# Nanobody variants against a Clostridium GNAT family N-acetyltransferase

The target is a GNAT family N-acetyltransferase from Clostridium.

Target sequence, possibly a single domain: MLLVNYFKSFFDNNYFCGYVGVLDNKIVAISVGMKKPWINGIEYYIDEFCVDYDMQGKGIGSSFIKGIEEDISKQGMNGMILNTEKDFPSYNFYIKNGFKGIDNLVVLGK

Starting nanobody, numbered sequentially: DVQLQESGGGLVQAGGSLRLSCAASGSGISIAMMGWWRQAPGKEREFVARILLESNIRLADSVKGRFTISIDSAENTLALQMNRLKPEDTAVYYCFAISLGLYWGQGTQVTVSS

Here is the predicted structure of the unmutated complex.
């Protein structure tokens, strides 16, 4: 699967980044996110993550995650982070691919 | 290179409807994501709606129940149906697409008068 990093600088904000996965000349996966700087590093925050429905169950999602993980490391980023709900089907996919809950943090909205 | 051409903007009275279209051309590969952002005078650009892999739809809370997004895969044409328009919907609406890069249209003006 070919990994393509695309850059989105439409709003004078160069923290936006993302990836598409290409298989047999077709885009089969997309990740949209941003570089999220913190005092001890920069993380890739995943805002959107989707794998083509017809490609689910074939290891495409896991291969895509692995490819992104390798590329963000080359760019000096030191982690991947996202928000999801435990009752979403995607939750088990993320856990299987090495994501873990952050037990001492909560998300607060206004 | 993907080229995006918006159309369908214009002047409409509050409570009215408009349908925006965005035609994509020049792509040698499928388009992973298409959507709309808007910018009102003196304000930052605001997300409106997007569709991923031709099936996964997200709308901004401010337009849920009033706007509908769809794609005609045969013509690579994205549509935004805007119903029950309000003066605060007045903005330039920009189409965007993600393929092997990120592409933007030049925008189409929507003006909603009282």
């Amino acid at each position: 699967m070919l990994l393509v990093n695309y850059f989105k600088s439409f709003f004078d904000n160069n923290y936006f980044c993302g990836y598409v996965g290409v298989l047999d000349n077709k885009i089969v996966a997309i990740s949209v996110g941003m570089k999220k700087p913190w005092i001890n590093g920069i993380e890739y925050y995943i805002d959107e993550f989707c794998v083509d429905y017809d490609m689910q169950g074939k290891g495409i999602g896991s291969s895509f995650i692995k490819g992104i993980e390798e590329d963000i490391s080359k760019q000096g980023m030191n982690g991947m982070i996202l928000n999801t709900e435990k009752d979403f089907p995607s939750y088990n996919f993320y856990i299987k691919n090495g994501f873990k809950g952050i037990d001492n943090l909560v998300v607060l909205g206004k | 290179d993907v080229q995006l051409q918006e159309s369908g903007g214009g002047l409409v009275q509050a409570g009215g409807s408009l349908r925006l279209s965005c035609a994509a051309s020049g792509s040698g590969i499928s388009i992973a994501m298409m959507g709309w952002w808007r910018q009102a005078p003196g304000k930052e650009r605001e997300f409106v709606a997007r569709i991923l892999l031709e099936s996964n739809i997200r709308l901004a809370d401010s337009v849920k129940g009033r706007f509908t997004i769809s794609i005609d895969s045969a013509e690579n044409t994205l549509a935004l149906q805007m119903n029950r328009l309000k003066p605060e919907d007045t903005a330039v609406y920009y189409c965007f697409a993600i393929s092997l890069g990120l592409y933007w249209g030049q925008g189409t003006q929507v003006t909603v008068s009282s």

All structures here are modeled, and every effect on binding is a prediction drawn from them rather than a measurement.

## CDR contacts around target Ile27, Ile30 and Glu48

The first variant makes the binder swaps Met33Trp, Arg50Lys and Leu52Lys. In the starting baseline, Met33 and Leu52 rest on target Ile30, Leu52 also meets target Cys50, and Arg50 forms a salt bridge with target Glu48. Once these swaps are made, binding is expected to fall sharply. No reliable complex emerges, so the cause is uncertain, though a charge at 52 may suit its nonpolar surroundings poorly.

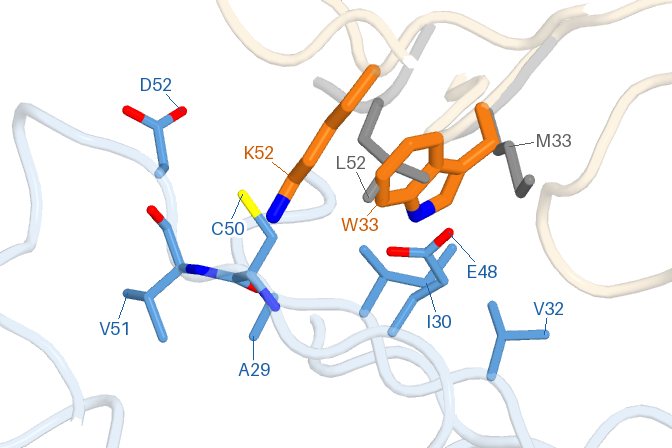
Met33Trp and Leu52Lys are laid onto the earlier pose near target Ile30, Glu48 and Cys50, with old side chains gray, new ones orange and target residues blue. In every panel, a dashed line is a polar contact in that particular model; the text counts only contacts that most of the models share.

The next variant combines Ser30Asp, Glu54Gly and Leu100Tyr. Ser30 hydrogen-bonds to the backbone of target Ile27, Glu54 has no lasting contact, and Leu100 touches target Val4. Following these swaps, the target is predicted to be bound better, and all three enter the baseline. Asp30 keeps the hydrogen bond and adds packing against target Ile27, while Tyr100 lies on target Val22 and Ile27. This coverage may outweigh the contacts binder Ile29 loses with target Val22, Asn25 and Lys26.

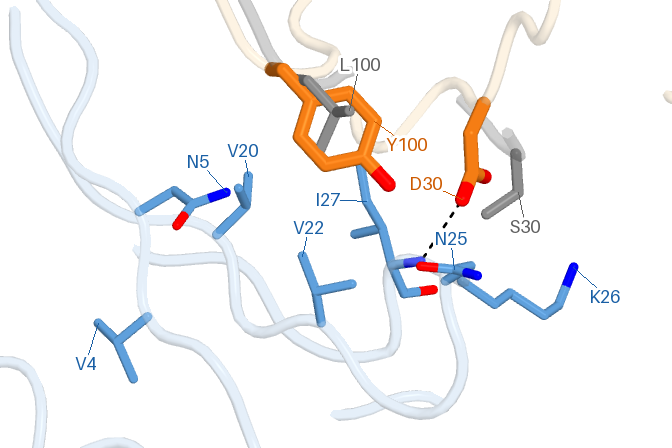
Leu100Tyr and Ser30Asp are shown near target Val4, Val22 and Ile27.

Met33Trp, Arg58His and Tyr100Met alter the binder's contact with target Ile30, its salt bridges to target Asp47 and Glu48, and its packing on target Val22 and Ile27, respectively. With these swaps, the binder appears in the model to bind less tightly, so the baseline stands. Trp33 keeps its packing and hydrogen-bonds to target Glu48, but His58 makes no stable contact and Met100 trades target Ile27 for Val4. The lost charge pairing and aromatic coverage are both plausible costs.

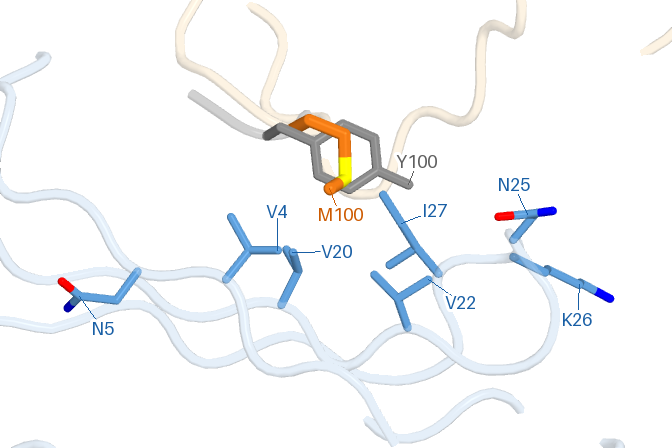
Tyr100Met is shown beside target Val4, Val22 and Ile27.

Consider Leu52His, Asn56Tyr and Ile98Leu. Binder Leu52 touches target Ile30, Glu48 and Cys50, Asn56 touches target Cys50, and Ile98 meets target Phe7, Phe16 and Ile30. The combination is predicted to worsen binding greatly and is dropped. The model finds no dependable arrangement, although two new rings beside target Cys50 could be hard to accommodate.

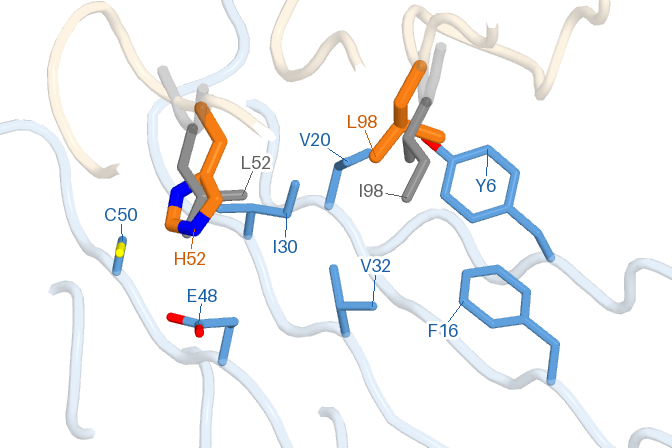
Ile98Leu and Leu52His are shown near target Phe16, Ile30 and Cys50.

Ala32Met and Asn56Leu replace a small CDR1 residue lying against target Ile27 and Ile30 and a polar CDR2 residue beside target Cys50. Once both are included, expected binding drops far below the baseline, which is retained. The binder cannot be placed with confidence. Alanine already reaches the target, so methionine may lack room, though the swap at 56 could also be responsible.

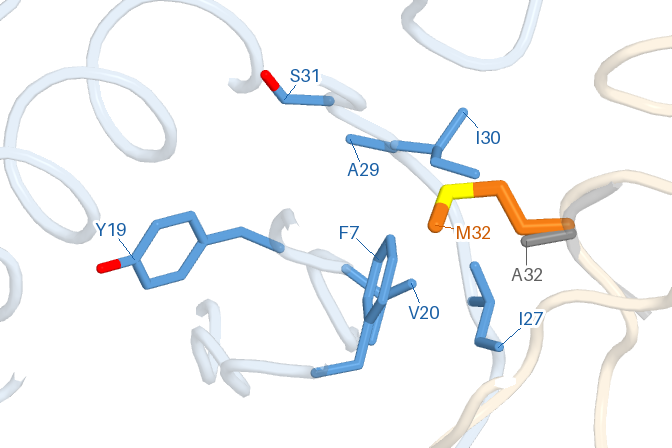
Ala32Met is laid onto the earlier pose near target Ile27, Ala29 and Ile30.

## CDR2 and its neighbors along the target strands

The next pair is Ile29Leu and Leu53Phe. Binder Ile29 now has no persistent contact, whereas Leu53 sits against target Val28, Ile30, Cys50, Val51 and Asp52. Following the swaps, the target is expected to be bound better, and both carry forward. Leu29 stays out of contact. Phe53 gives up target Val51 but reaches Ile27 and Ala29, while binder Ala32 loses target Ile27. The broad ring plausibly covers this largely nonpolar patch more fully, although its effect is not isolated.

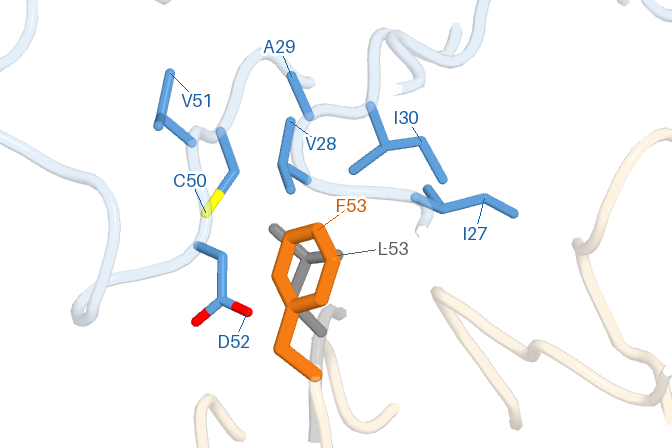
Leu53Phe is shown against target Ile27 to Ile30 and Cys50 to Asp52.

Ala32Leu, Leu52Gln and Phe53Leu change binder residues that touch target Ile30, target Cys50 and the patch spanning both, respectively. With them, the binder is predicted to bind far less tightly, and the baseline is unchanged. No credible pose results. Earlier baselines dock with leucine at 53, which casts more suspicion on bulk at 32 or polarity at 52.

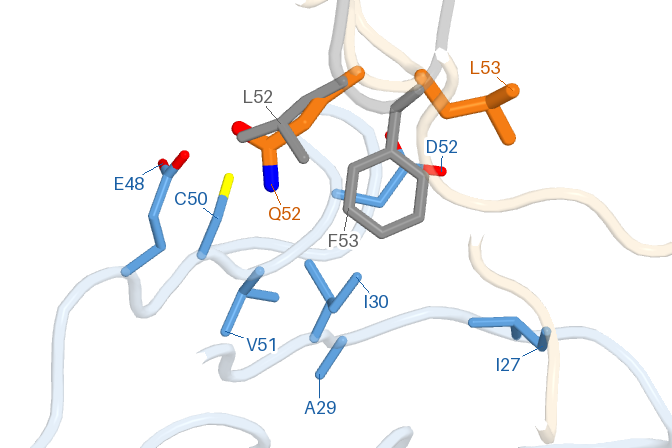
Phe53Leu and Leu52Gln are laid onto the earlier pose near target Ile27, Ile30 and Cys50.

Consider Asp30Ala, Arg50Tyr and Gly101Ser. Binder Asp30 packs against target Ile27 and hydrogen-bonds to its backbone, Arg50 pairs with target Glu48, and Gly101 grazes target Phe7. The set tends to worsen computed binding and is not kept. Ala30 retains only the packing, Tyr50 replaces the salt bridge with a hydrogen bond and packing, and Ser101 remains marginal. The lost polar links probably matter more than new contacts from binder Phe96 to target Phe16 and from Tyr100 to the target Asn25 backbone.

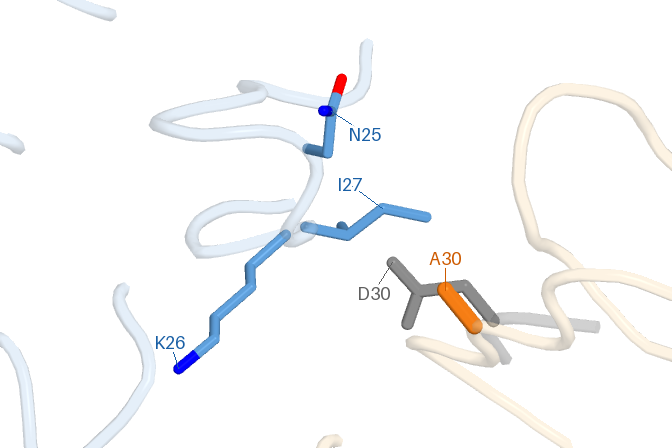
Asp30Ala is shown beside target Asn25, Lys26 and Ile27.

## CDR3 and the target's N-terminal strands

Tyr100Ile and Tyr103Met replace two CDR3 rings, one on target Val22 and Ile27 and the other on target Phe10. Once this variant is considered, binding is expected to decrease, and the baseline holds. Ile100 only skims target Asn5, Val20, Val22 and Ile27, and Met103 has no consistent contact. The smaller side chains seem unable to cover the surfaces the rings reach.

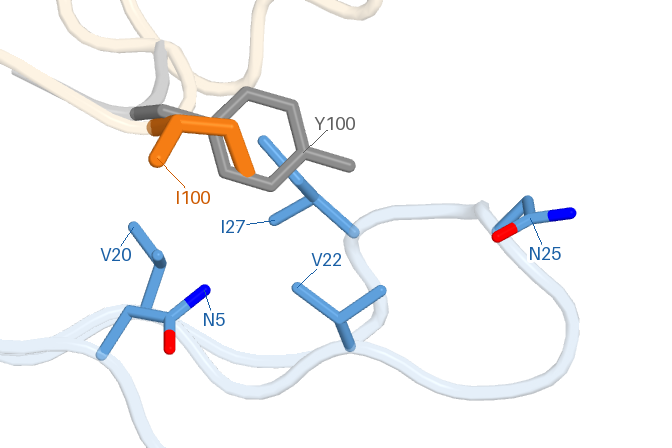
Tyr100Ile is shown near target Asn5, Val20, Val22 and Ile27.

Arg50Ile, Ile98Leu and Tyr100Met come next. Binder Arg50 pairs with target Glu48, Ile98 touches target Phe7 and Ile30, and Tyr100 covers target Val22 and Ile27. Following these swaps, the target is predicted to be bound worse, so they are set aside. Ile50 turns to target Phe16, Leu98 trades target Ile30 for Val20, and Met100 keeps tyrosine's partners. Binder Arg58 also loses its bridge to target Glu48, and leaving that acid without either arginine is a likely penalty.

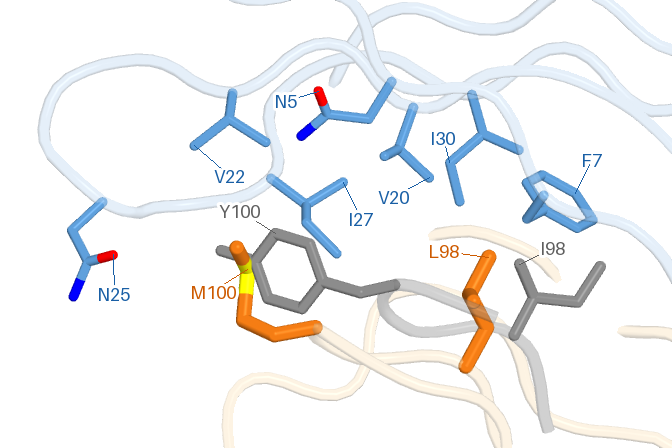
Tyr100Met and Ile98Leu are shown near target Phe7, Val20, Val22, Ile27 and Ile30.

Another variant carries Leu52Ile, Gly101Glu and Leu102Ile. Binder Leu52 touches target Cys50, Gly101 brushes target Phe7, and Leu102 meets target Ser9. With these swaps, the binder appears to bind more tightly in the model, and this becomes the baseline. Ile52 and Glu101 keep the same partners, while Ile102 adds target Phe7 and Phe16. Binder Phe53 also gains target Val51, and the Tyr100 backbone hydrogen-bonds to target Asn5. A closer fit of CDR3 against the target's aromatic residues may explain the gain.

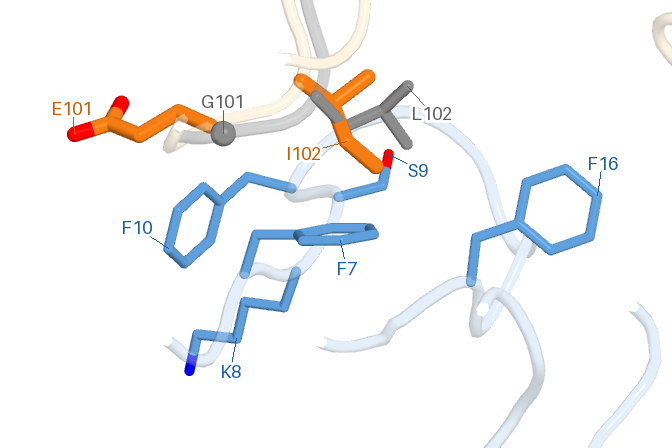
Leu102Ile and Gly101Glu are shown near target Phe7, Ser9 and Phe16.

## The patch around target Cys50 and the flanking loops

Consider Phe53Trp, Arg58Tyr and Ser99Trp. Binder Phe53 spans target Ile27 to Ile30 and Cys50 to Asp52, Arg58 pairs with target Asp47 and Glu48, and Ser99 lightly touches target Val20 and Ile27. The set is predicted to worsen binding severely and is discarded. No trustworthy complex forms. Crowding by either tryptophan and removal of the arginine's charge are possible causes.

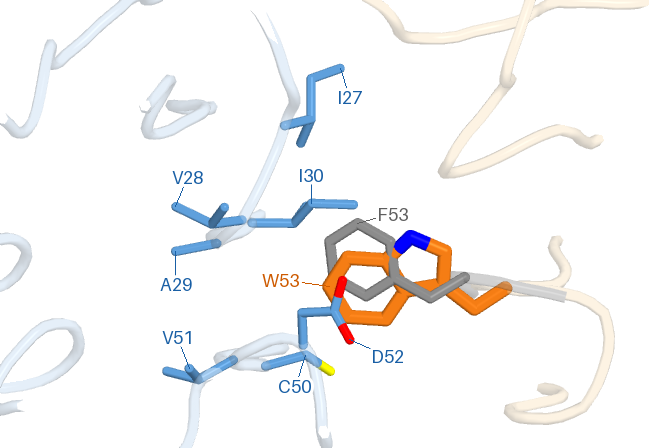
Phe53Trp is shown near target Ile27, Ile30, Cys50 and Asp52.

Phe53Leu, Glu101Gly and Ile102Pro alter that same ring, a glancing contact with target Phe7, and packing on target Phe7, Ser9 and Phe16. Once these are introduced, binding is expected to decrease, leaving the baseline in place. Leu53 keeps only target Ile30, Cys50 and Val51, Gly101 loses contact, and Pro102 keeps only target Phe7. The binder Tyr100 backbone also loses its bond to target Asn5. Thinner packing in both loops probably contributes.

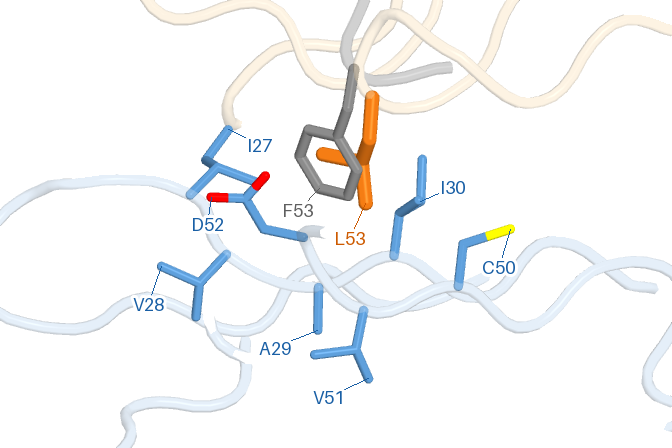
Phe53Leu is shown near target Ile30, Cys50 and Val51.

Asp30Glu is next paired with Phe53Leu. Binder Asp30 rests on target Lys26 and Ile27 and bonds to the Ile27 backbone, while Phe53 covers the adjoining patch. Following the pair, the target is predicted to be bound worse than by the baseline, which stays. Glu30 keeps its contacts and adds a salt bridge to target Lys26, but Leu53 loses target Ile27, Val28 and Ala29. The new charge pair apparently does not make up for the missing ring.

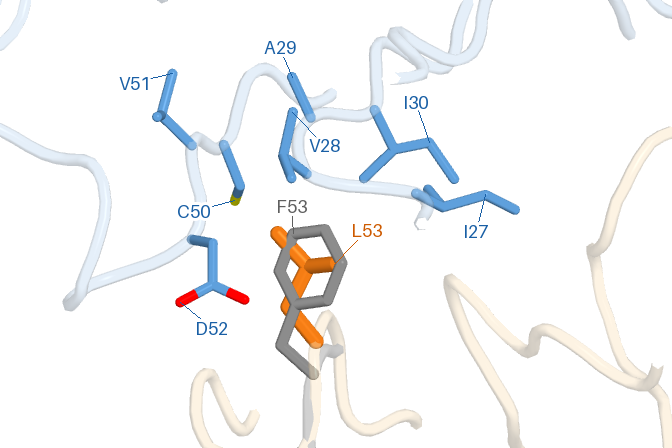
Phe53Leu is shown beside target Ile27 to Ile30 and Cys50 to Asp52.

Phe53Ser, Ser99Tyr and Tyr100Lys change the CDR2 ring, the light contact with target Val20 and Ile27, and the tyrosine lying on target Val22 and Ile27. With this set, the binder is predicted to bind much less tightly, and none is adopted. The model settles on no reliable placement. Polar replacements at 53 and 100 may suit the nonpolar surfaces poorly, and a ring at 99 may not fit.

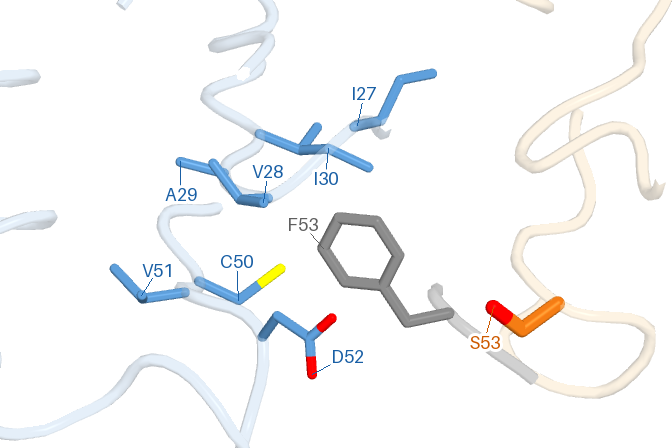
Phe53Ser is shown near target Val28, Ile30 and Cys50.

Consider Phe53Tyr, Ser99Phe and Glu101Ile, which add a hydroxyl to the ring over target Ile30 and Cys50 and replace residues that only graze target Val20, Ile27 and Phe7. The combination is expected to worsen binding greatly, so the baseline remains. The pose is again unresolved. Each variant with a ring at 99 fares this way, suggesting limited room, but each also changes position 53.

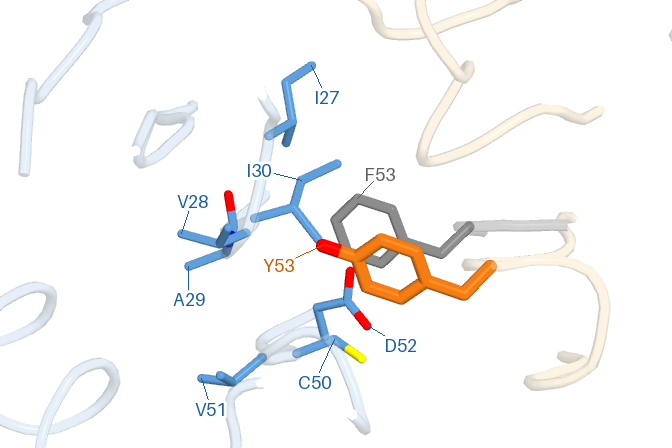
Phe53Tyr is shown near target Ile27, Ile30, Cys50 and Asp52.

Asp30Asn and Phe53Leu neutralize the binder residue beside target Lys26 and Ile27 and shrink the one spanning target Ile27 to Ile30 and Cys50 to Asp52. Once both are made, binding is expected to decrease, and the baseline is kept. Asn30 retains its contacts and adds a hydrogen bond to the target Asn25 backbone, while Leu53 loses target Ile27, Ala29 and Ile30. Phe53Leu recurs in several weaker predictions, which points to lost ring packing, although it is never tested alone.

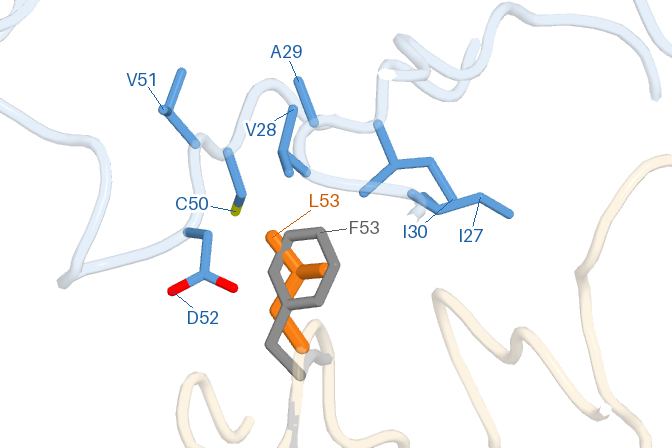
Phe53Leu is shown near target Val28, Cys50, Val51 and Asp52.

## The resulting interface

The best design carries Ile29Leu, Ser30Asp, Leu52Ile, Leu53Phe, Glu54Gly, Leu100Tyr, Gly101Glu and Leu102Ile. It is predicted to bind far better than the starting nanobody, and its interface is modeled with confidence.

Final sequence: DVQLQESGGGLVQAGGSLRLSCAASGSGLDIAMMGWWRQAPGKEREFVARIIFGSNIRLADSVKGRFTISIDSAENTLALQMNRLKPEDTAVYYCFAISYEIYWGQGTQVTVSS

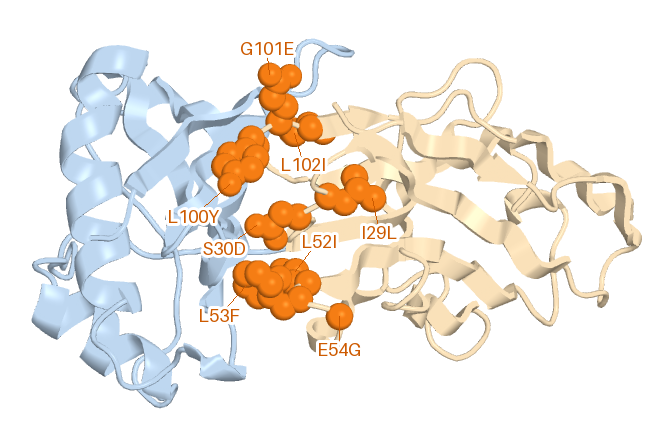
The whole final complex is shown with the target pale blue, the binder pale orange and the side chains that differ from the start as orange spheres.

The predictions favor broad packing on the target's strands, supported by polar anchors. Binder Phe53 covers target Ile27 to Ile30 and Cys50 to Asp52, and Tyr100 covers target Val22 and Ile27. Branched nonpolar side chains suit the neighboring sites: Ile52 on target Cys50, Ile98 on target Phe7 and Ile30, and Ile102 on target Phe7, Ser9 and Phe16. Binder Ala32 and Met33 add packing on target Ile30, and framework Trp37 meets target Phe16.

For the anchors, the models favor arginines at binder positions 50 and 58 facing target Glu48 and Asp47, and a side chain at 30 that can hydrogen-bond to the target Ile27 backbone. Framework Arg45 adds a salt bridge to target Asp12 and packs against target Phe11.

The predictions argue against larger residues at binder positions 32 and 99, polar or charged ones at 52, loss of either CDR2 arginine, and replacement of Phe53 or Tyr100. Because every variant combines swaps, these preferences remain inferences from recurring patterns.